The target is an MmcQ/YjbR family DNA-binding protein from Gammaproteobacteria. Its binding site spans helices and neighboring loops, forming a hydrophobic patch with a largely acidic rim.

Target sequence: MDIPALKAYCESLVGIRHDTKWGGVDVYSVHQTKMVCIFYDGGKMACKVPEDLFIMMAGIPGCRPAPHLARAGWIEFGEHCPLPTDELQNIISRSWHLVVNKLPKYVQNALRPGTLDAS

Starting sequence of the 84-residue minibinder: QPPPVDVDFFLDRLRIALERIRGRAEQEAMVDAASRLLRRIAPDLVSLRVRIEPLGGRLRVEFDYELRDGTRRRVAFEVPSRPN

This is the structural model for those sequences.
Amino acid sequence: MDIPALKAYCESLVGIRHDTKWGGVDVYSVHQTKMVCIFYDGGKMACKVPEDLFIMMAGIPGCRPAPHLARAGWIEFGEHCPLPTDELQNIISRSWHLVVNKLPKYVQNALRPGTLDAS
Amino acid sequence: QPPPVDVDFFLDRLRIALERIRGRAEQEAMVDAASRLLRRIAPDLVSLRVRIEPLGGRLRVEFDYELRDGTRRRVAFEVPSRPN
């Protein structure tokens, strides 16, 4: 996985805040503390996925339910994950949409003022 | 060295995911998306053919695939399916 490229992609998302937490975990959030994507030890990444993709991701080597976040629909993408960078960027983008879609409407409008969601 | 993608295991995960989807159009779209993904992540996969056949209130899905080492396999399953 190209961690620098994935972090740069997270930085490009509207409303993103970056924090570094205990143990050097890089956390990318919107609307204060609503996490979209995290990066941690061993070149690992985790983010939220739709339920049907959650089931499918267990069939891919190097992917697993994220520790402590599986109930929230998070998948961990490990060092050996075979997904190419563009697919991982698409997954990050979908995580942003999943998180944003649960925010209060006035917050959503500030993040997407009258435009369609980007594909 | 990372383990190769296990195509049979991947397709079994697809079957499980399809059982949770109600609509036939959504099921067919997921089969197509999963097939495109499998071709990208399984470098040993030489060919993959998919057939989808509605059977009343069920959907039959069949995969024929070949690996670089000459292995040829057929995986087929049925899931509950509702026309949209």
């Amino acid at each position: 996985m190209d961690i620098p490229a994935l972090k740069a992609y997270c930085e490009s998302l509207v409303g993103i805040r970056h924090d570094t937490k205990w143990g050097g975990v890089d956390v990318y959030s919107v609307h204060q503390t609503k996490m979209v994507c995290i990066f941690y030890d061993g070149g690992k990444m985790a983010c939220k996925v739709p339920e049907d993709l959650f089931i499918m991701m267990a069939g891919i080597p190097g992917c697993r339910p994220a520790p402590h976040l599986a109930r929230a629909g998070w998948i961990e993408f490990g060092e050996h994950c075979p997904l190419p960078t563009d697919e991982l960027q698409n997954i990050i983008s979908r995580s942003w949409h999943l998180v944003v879609n649960k925010l209060p409407k006035y917050v959503q409008n500030a993040l997407r003022p009258g435009t369609l969601d980007a594909s | 060295q990372p383990p190769p993608v296990d195509v049979d295991f991947f397709l079994d995960r697809l079957r499980i995911a399809l059982e949770r989807i109600r609509g036939r159009a959504e099921q067919e779209a997921m089969v197509d998306a999963a097939s495109r993904l499998l071709r990208r992540i399984a470098p040993d996969l030489v060919s993959l053919r998919v057939r989808i056949e509605p059977l009343g209130g069920r959907l039959r899905v069949e995969f024929d695939y070949e690996l670089r080492d000459g292995t040829r396999r057929r995986v087929a399953f049925e899931v509950p399916s509702r026309p949209n």

All structures and effects on binding described here come from computation rather than experiment.

At the start, the binder's first helix lies against target I55, M56, A58, G59 and I60, with a salt bridge to target E51. Its second helix runs from target D52 to the P82–E87 segment, and its N-terminal loop rests on target P61 and H80. Each mutant is made from the best design so far and compared with it, and mutations are always in the binder.

The first mutant combines R13L and I21Y. Binder R13, in the first helix, hydrogen-bonds to the backbone of target I55 and lies against M56, A58 and G59, while loop residue I21 only grazes target D52. The pair is predicted to be severely damaging, and the starting design is kept. No reliable bound structure emerges. Leucine cannot supply arginine's side-chain hydrogen bond, a plausible cause, although the tyrosine may contribute.

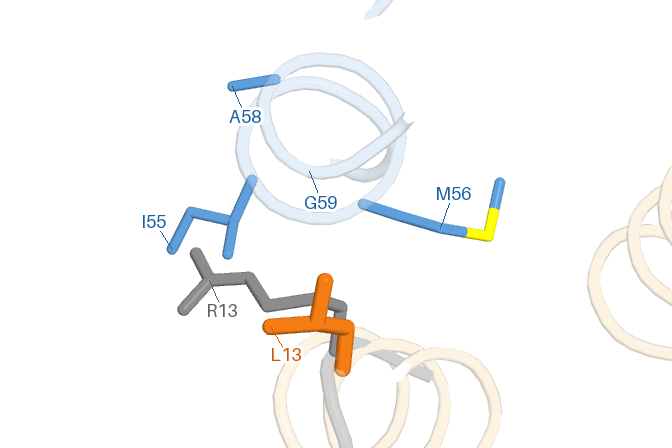
R13L beside target I55, M56, A58 and G59, with the old side chain in gray, the new one in orange and target residues in blue. Here and below, any dashes link polar atoms that lie close in one sampled model; the text goes by what most predictions agree on, which may be fewer bonds.

A33R changes a second-helix alanine that has no lasting contact with the target. It is predicted to improve binding and is carried forward. The arginine reaches target L53 and forms a salt bridge with E87. These gains apparently outweigh its closeness to positively charged target R94 and the loss of contact between binder L14 and target M56.

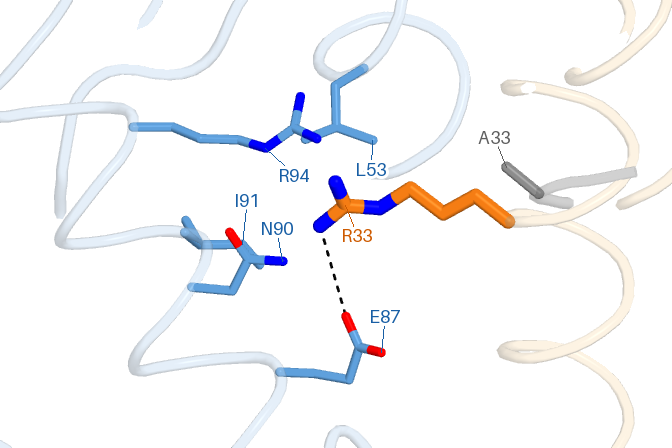
A33R with target L53, E87, N90, I91 and R94.

R33E reverses the charge that now faces target E87, and the accompanying I41L alters a second-helix residue nestled against target I60, P82 and L83. The combination is predicted to be tolerated, without a gain, so R33 and I41 stay. L41 keeps the same partners, while E33 still touches target L53 and pairs with R94 instead. Binder R36 picks up target E87, although some first-helix contacts disappear, including the salt bridge to target E51. With both an acid and a base nearby on the target, position 33 seems able to use either charge.

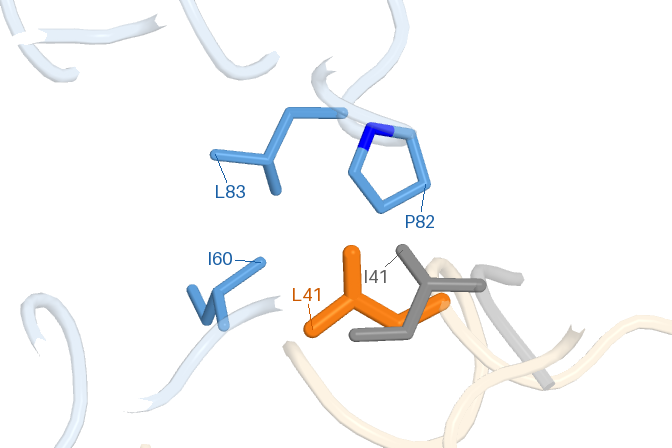
I41L against target I60, P82 and L83.

D32K and L37F both fall in the second helix, where D32 has no regular target partner and L37 leans on target E87. Together they are computed to be highly unfavorable, and the binder can no longer be placed with confidence. A phenylalanine ring may crowd the interface, but its effect cannot be separated from that of the charge reversal.

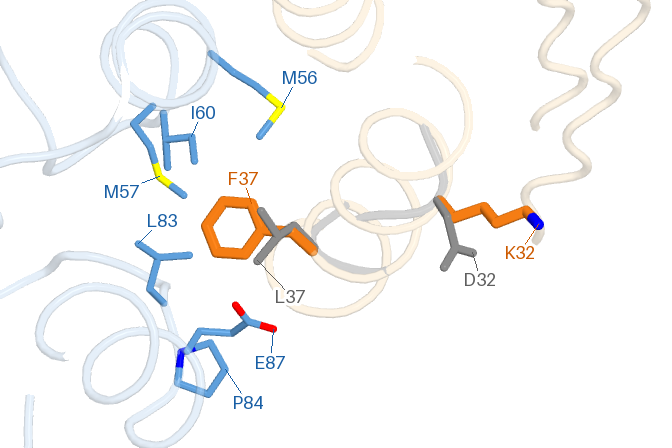
L37F and D32K, overlaid on the earlier pose, with target M56, I60, L83 and E87.

R13V replaces the hydrogen-bond donor to target I55, while R40H replaces a second-helix arginine that rests on target P84 and pairs with D86. This mutant is predicted to impair binding greatly and yields no dependable complex. Valine has no side-chain donor, and histidine is shorter than arginine and mostly neutral, so both polar links are probably lost.

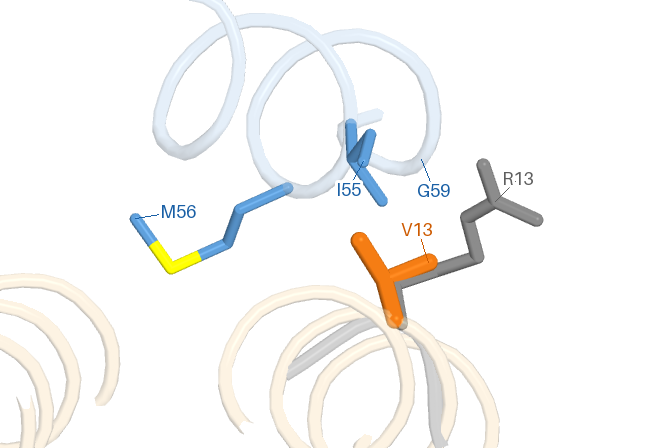
R13V, superimposed on the earlier pose, near target I55, M56 and G59.

In the mutant carrying R33L and L37V, both original residues meet target E87, and R33 also touches target L53. The result is computed to be strongly unfavorable, leaving the binding geometry uncertain. Leucine can form a salt bridge with neither target E87 nor R94, and valine is shorter and less suited to a helix than the leucine it replaces. Either change could be responsible.

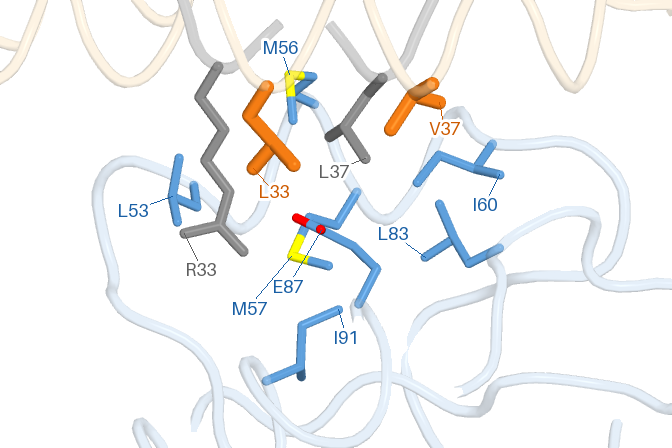
R33L and L37V with target L53, M56, L83 and E87.

P2A changes a proline in the N-terminal loop that touches target H80. Predicted binding is essentially unchanged, and the mutation is not adopted. Alanine meets the same histidine, suggesting that this contact does not require the proline ring.

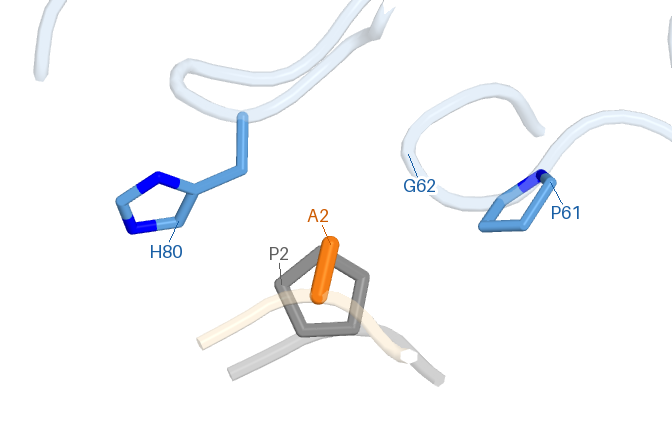
P2A near target P61, G62 and H80.

R13M, on its own, replaces the arginine bonded to the backbone of target I55. It is predicted to diminish binding sharply, and no trustworthy pose is found. Here the loss can be assigned to a single position. Methionine is long and flexible like arginine but lacks its charged, hydrogen-bonding tip, so hydrophobic packing alone appears insufficient.

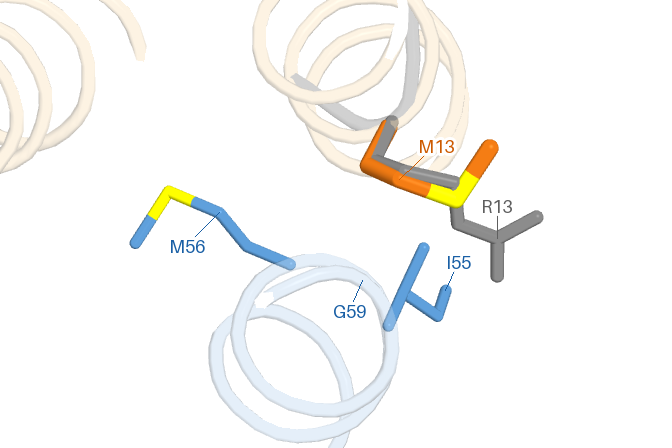
R13M, laid onto the earlier pose, beside target I55, M56 and G59.

R13L next appears with I41V, altering both the hydrogen-bond donor to target I55 and the isoleucine against target I60, P82 and L83. The pair is predicted to be very damaging, with no well-defined complex. Valine may fill the hydrophobic patch less fully, but R13M suggests that losing the arginine is explanation enough.

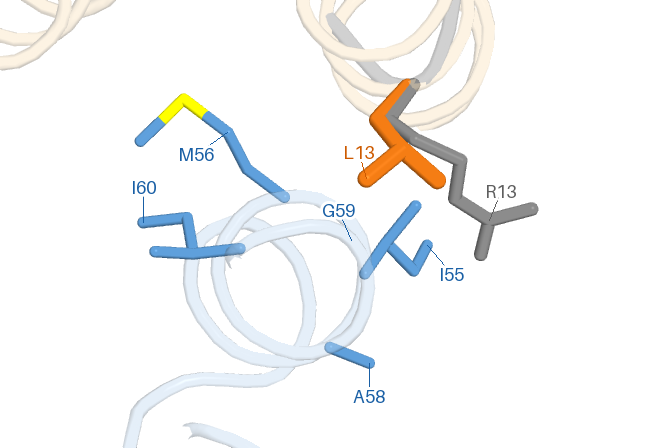
R13L, overlaid on the earlier pose, with target I55, M56, A58, G59 and I60.

Another mutant joins R13L to M30R. Binder R13 holds the backbone of target I55, and M30, in the second helix, lies across target D52, L53 and M56. The computed effect is again highly unfavorable, and the binder's placement is unresolved. Because R13 is removed too, this says little about arginine at position 30.

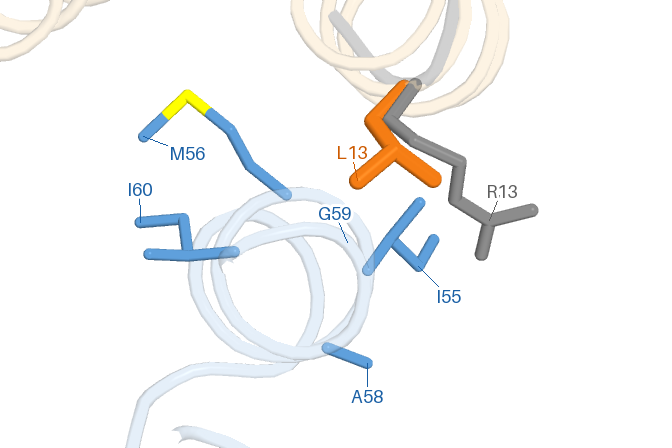
R13L, mapped onto the earlier pose, among target I55, M56, A58, G59 and I60.

P2Q and R40V replace the proline beside target H80 and the arginine that engages target P84 and D86. They are predicted to impair binding, and the new contacts cannot be read reliably. Since position 2 accepts alanine, the missing salt bridge at position 40 is the likelier cause, though glutamine is not tested alone.

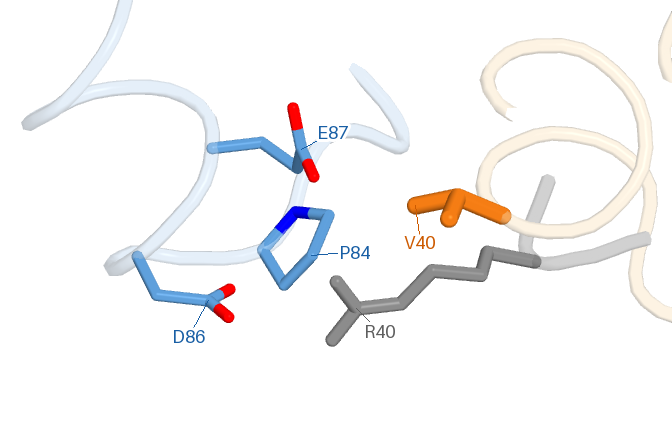
R40V facing target P84, D86 and E87.

V5M lengthens a loop side chain that rests on target P61. The mutation is predicted to be tolerated, but brings no advantage and is left out. Methionine touches the same proline, and its extra length appears to find nothing more to hold.

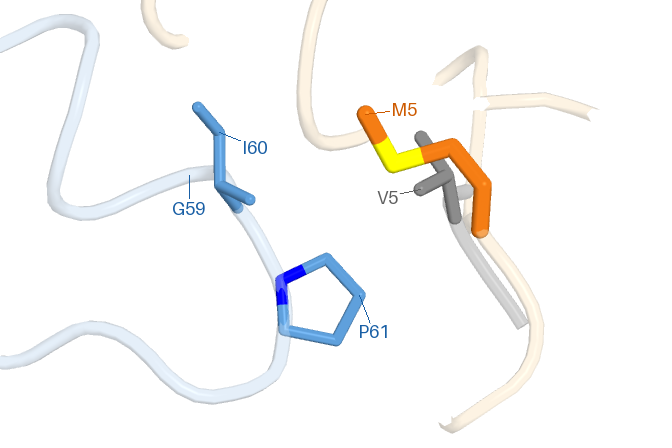
V5M with target G59, I60 and P61.

P3V alters another loop residue in contact with target P61. Its computed effect is neutral, so P3 remains. Valine preserves the contact, while binder P2 shifts from target H80 to P82 and binder Q1 gains a backbone hydrogen bond to target H80. The loop seems to have alternative arrangements of similar merit.

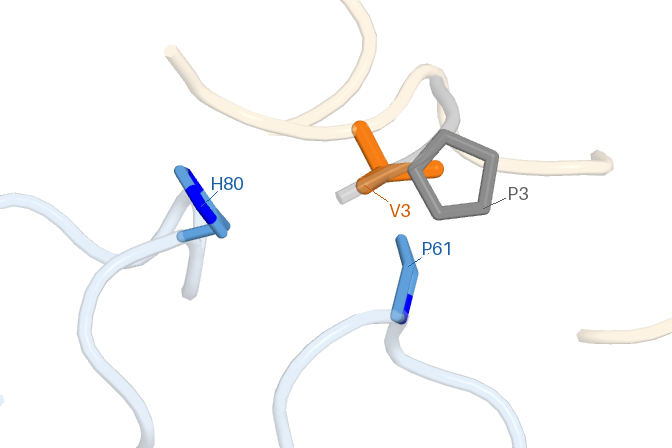
P3V near target P61 and H80, with the old binder laid onto the new pose.

A17V and A34F enlarge an alanine in each helix. Binder A17 contacts target D52 and I55, whereas A34 only brushes target M56. The pair is predicted to be advantageous, and both mutations join A33R in the best design so far. V17 adds target M56 to its partners, and F34 covers target L53 and M56. Binder R13 and L14 also regain that methionine, while binder I21, M30 and R33 lose touch with target D52, M56 and L53, respectively. The larger side chains probably enclose the hydrophobic patch more snugly, though their shares of the gain are unknown.

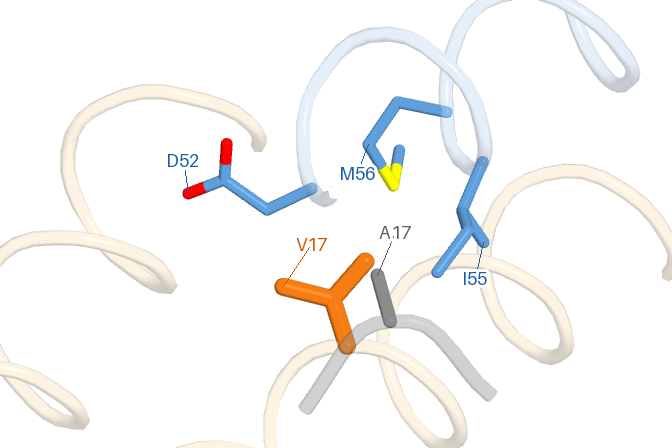
A17V against target D52, I55 and M56.

F9L shrinks a first-helix residue lying over target G59, and F34A removes the ring from target L53 and M56. This combination is computed to be unfavorable. L9 and A34 scarcely reach target G59 and M56, and binder V5, R13 and I16 lose packing against target P61, M56 and I55, although R13 now meets target G59. Poorer surface coverage is a likely reason, with either ring potentially involved.

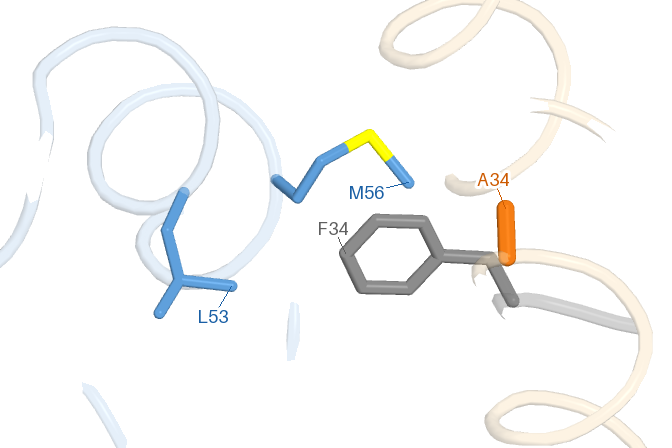
F34A beside target L53 and M56.

P3W is paired with R13M, replacing the proline on target P61 and the arginine that now both bonds to target I55 and lies against M56. A steep drop in binding is predicted, with no credible bound arrangement. The tryptophan's role is unclear, but the result agrees with R13M alone and suggests that V17 and F34 do not make the arginine dispensable.

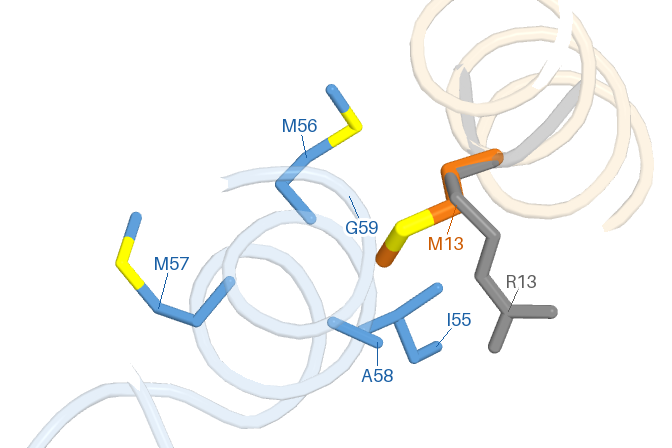
R13M, superimposed on the earlier pose, with target I55 through G59.

F34L and R40K change the ring on target L53 and M56 and the arginine at target P84 and D86. Although they preserve hydrophobicity and charge, they are predicted to diminish binding greatly. L34 keeps target M56 but loses L53. K40 forms salt bridges with target D86 and E87 and lies along E87, but leaves P84. Since the charge pairing survives, lost packing at one or both positions is the more plausible cause.

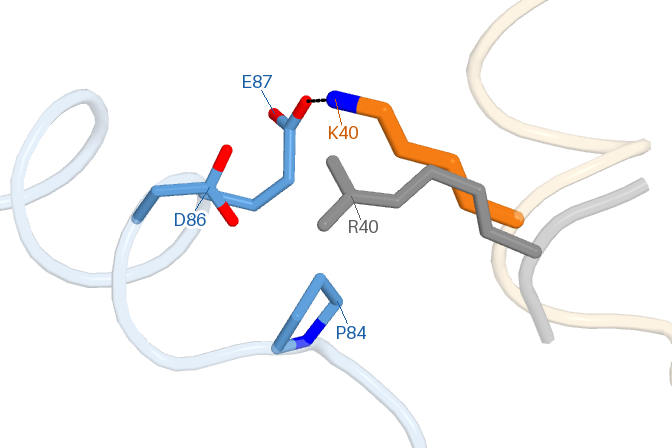
R40K with target P84, D86 and E87.

E26V and M30R lie in the second helix, where E26 makes no persistent target contact and M30 now only skims target D52. They are predicted to boost binding, and both are retained. R30 forms a salt bridge with target D52, which binder F34 now touches as well, while V26 remains without a partner. The new charge pair is a likely contributor, though removing a glutamate may also suit the acidic site. M30R's earlier showing alongside R13L illustrates how a mutation can be misjudged by its companion.

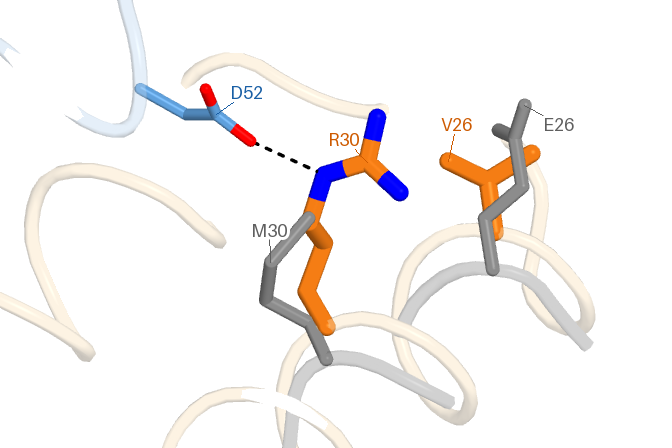
M30R and E26V with target D52.

F10T replaces a first-helix ring seated on target M56 and I60, and F34Y adds a hydroxyl to the ring against target D52, L53 and M56. The mutant is computed to be strongly unfavorable and is discarded, having given no convincing complex. Threonine may leave a hydrophobic gap, or the tyrosine hydroxyl may be buried without a partner, and the two effects cannot be told apart.

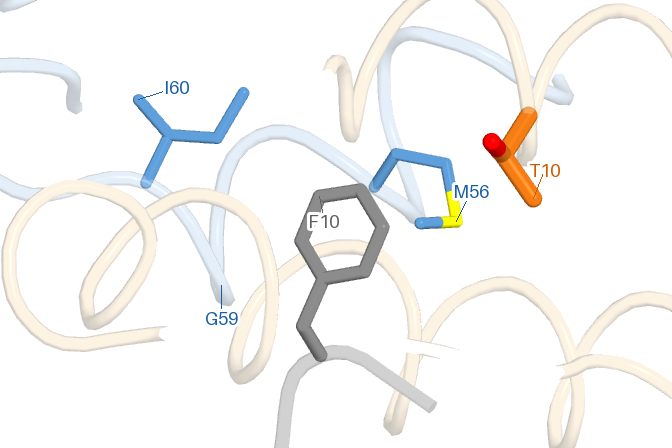
F10T, overlaid on the earlier pose, near target M56, G59 and I60.

The best design overall carries A17V, E26V, M30R, A33R and A34F. It is predicted to bind far better than the starting design, and its interface is modelled with confidence.

Final sequence: QPPPVDVDFFLDRLRIVLERIRGRAVQEARVDRFSRLLRRIAPDLVSLRVRIEPLGGRLRVEFDYELRDGTRRRVAFEVPSRPN

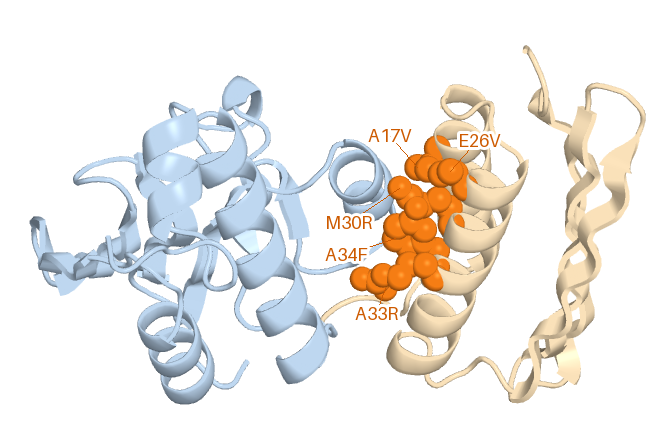
The final complex, with the target in pale blue, the binder in pale orange and side chains that differ from the start as orange spheres.

For this target, the predictions favor a binder that surrounds target L53, I55, M56 and I60 with well-fitted hydrophobic side chains. Binder F10, L14, I16, V17 and F34 provide that core, with F9 over target G59 and the aliphatic L37 and I41 extending it to target L83. The clearest single preference is for arginine at binder position 13, where it hydrogen-bonds to the backbone of target I55. Every mutant lacking it is predicted to bind much more weakly.

Around the core, the predictions favor arginines facing the acidic rim: binder R20 at target E51, R30 at D52, R33 at E87, and R40 at D86 and E87. Position 33 also accepts glutamate, at least alongside I41L, and the N-terminal loop tolerates modest changes. The main thing to avoid is a nonpolar replacement for R13. On the less direct evidence of paired mutations, the predictions also discourage shrinking the interface phenylalanines, adding a hydroxyl at position 34, resizing L37, removing the charge at position 33 and replacing R40, even with lysine.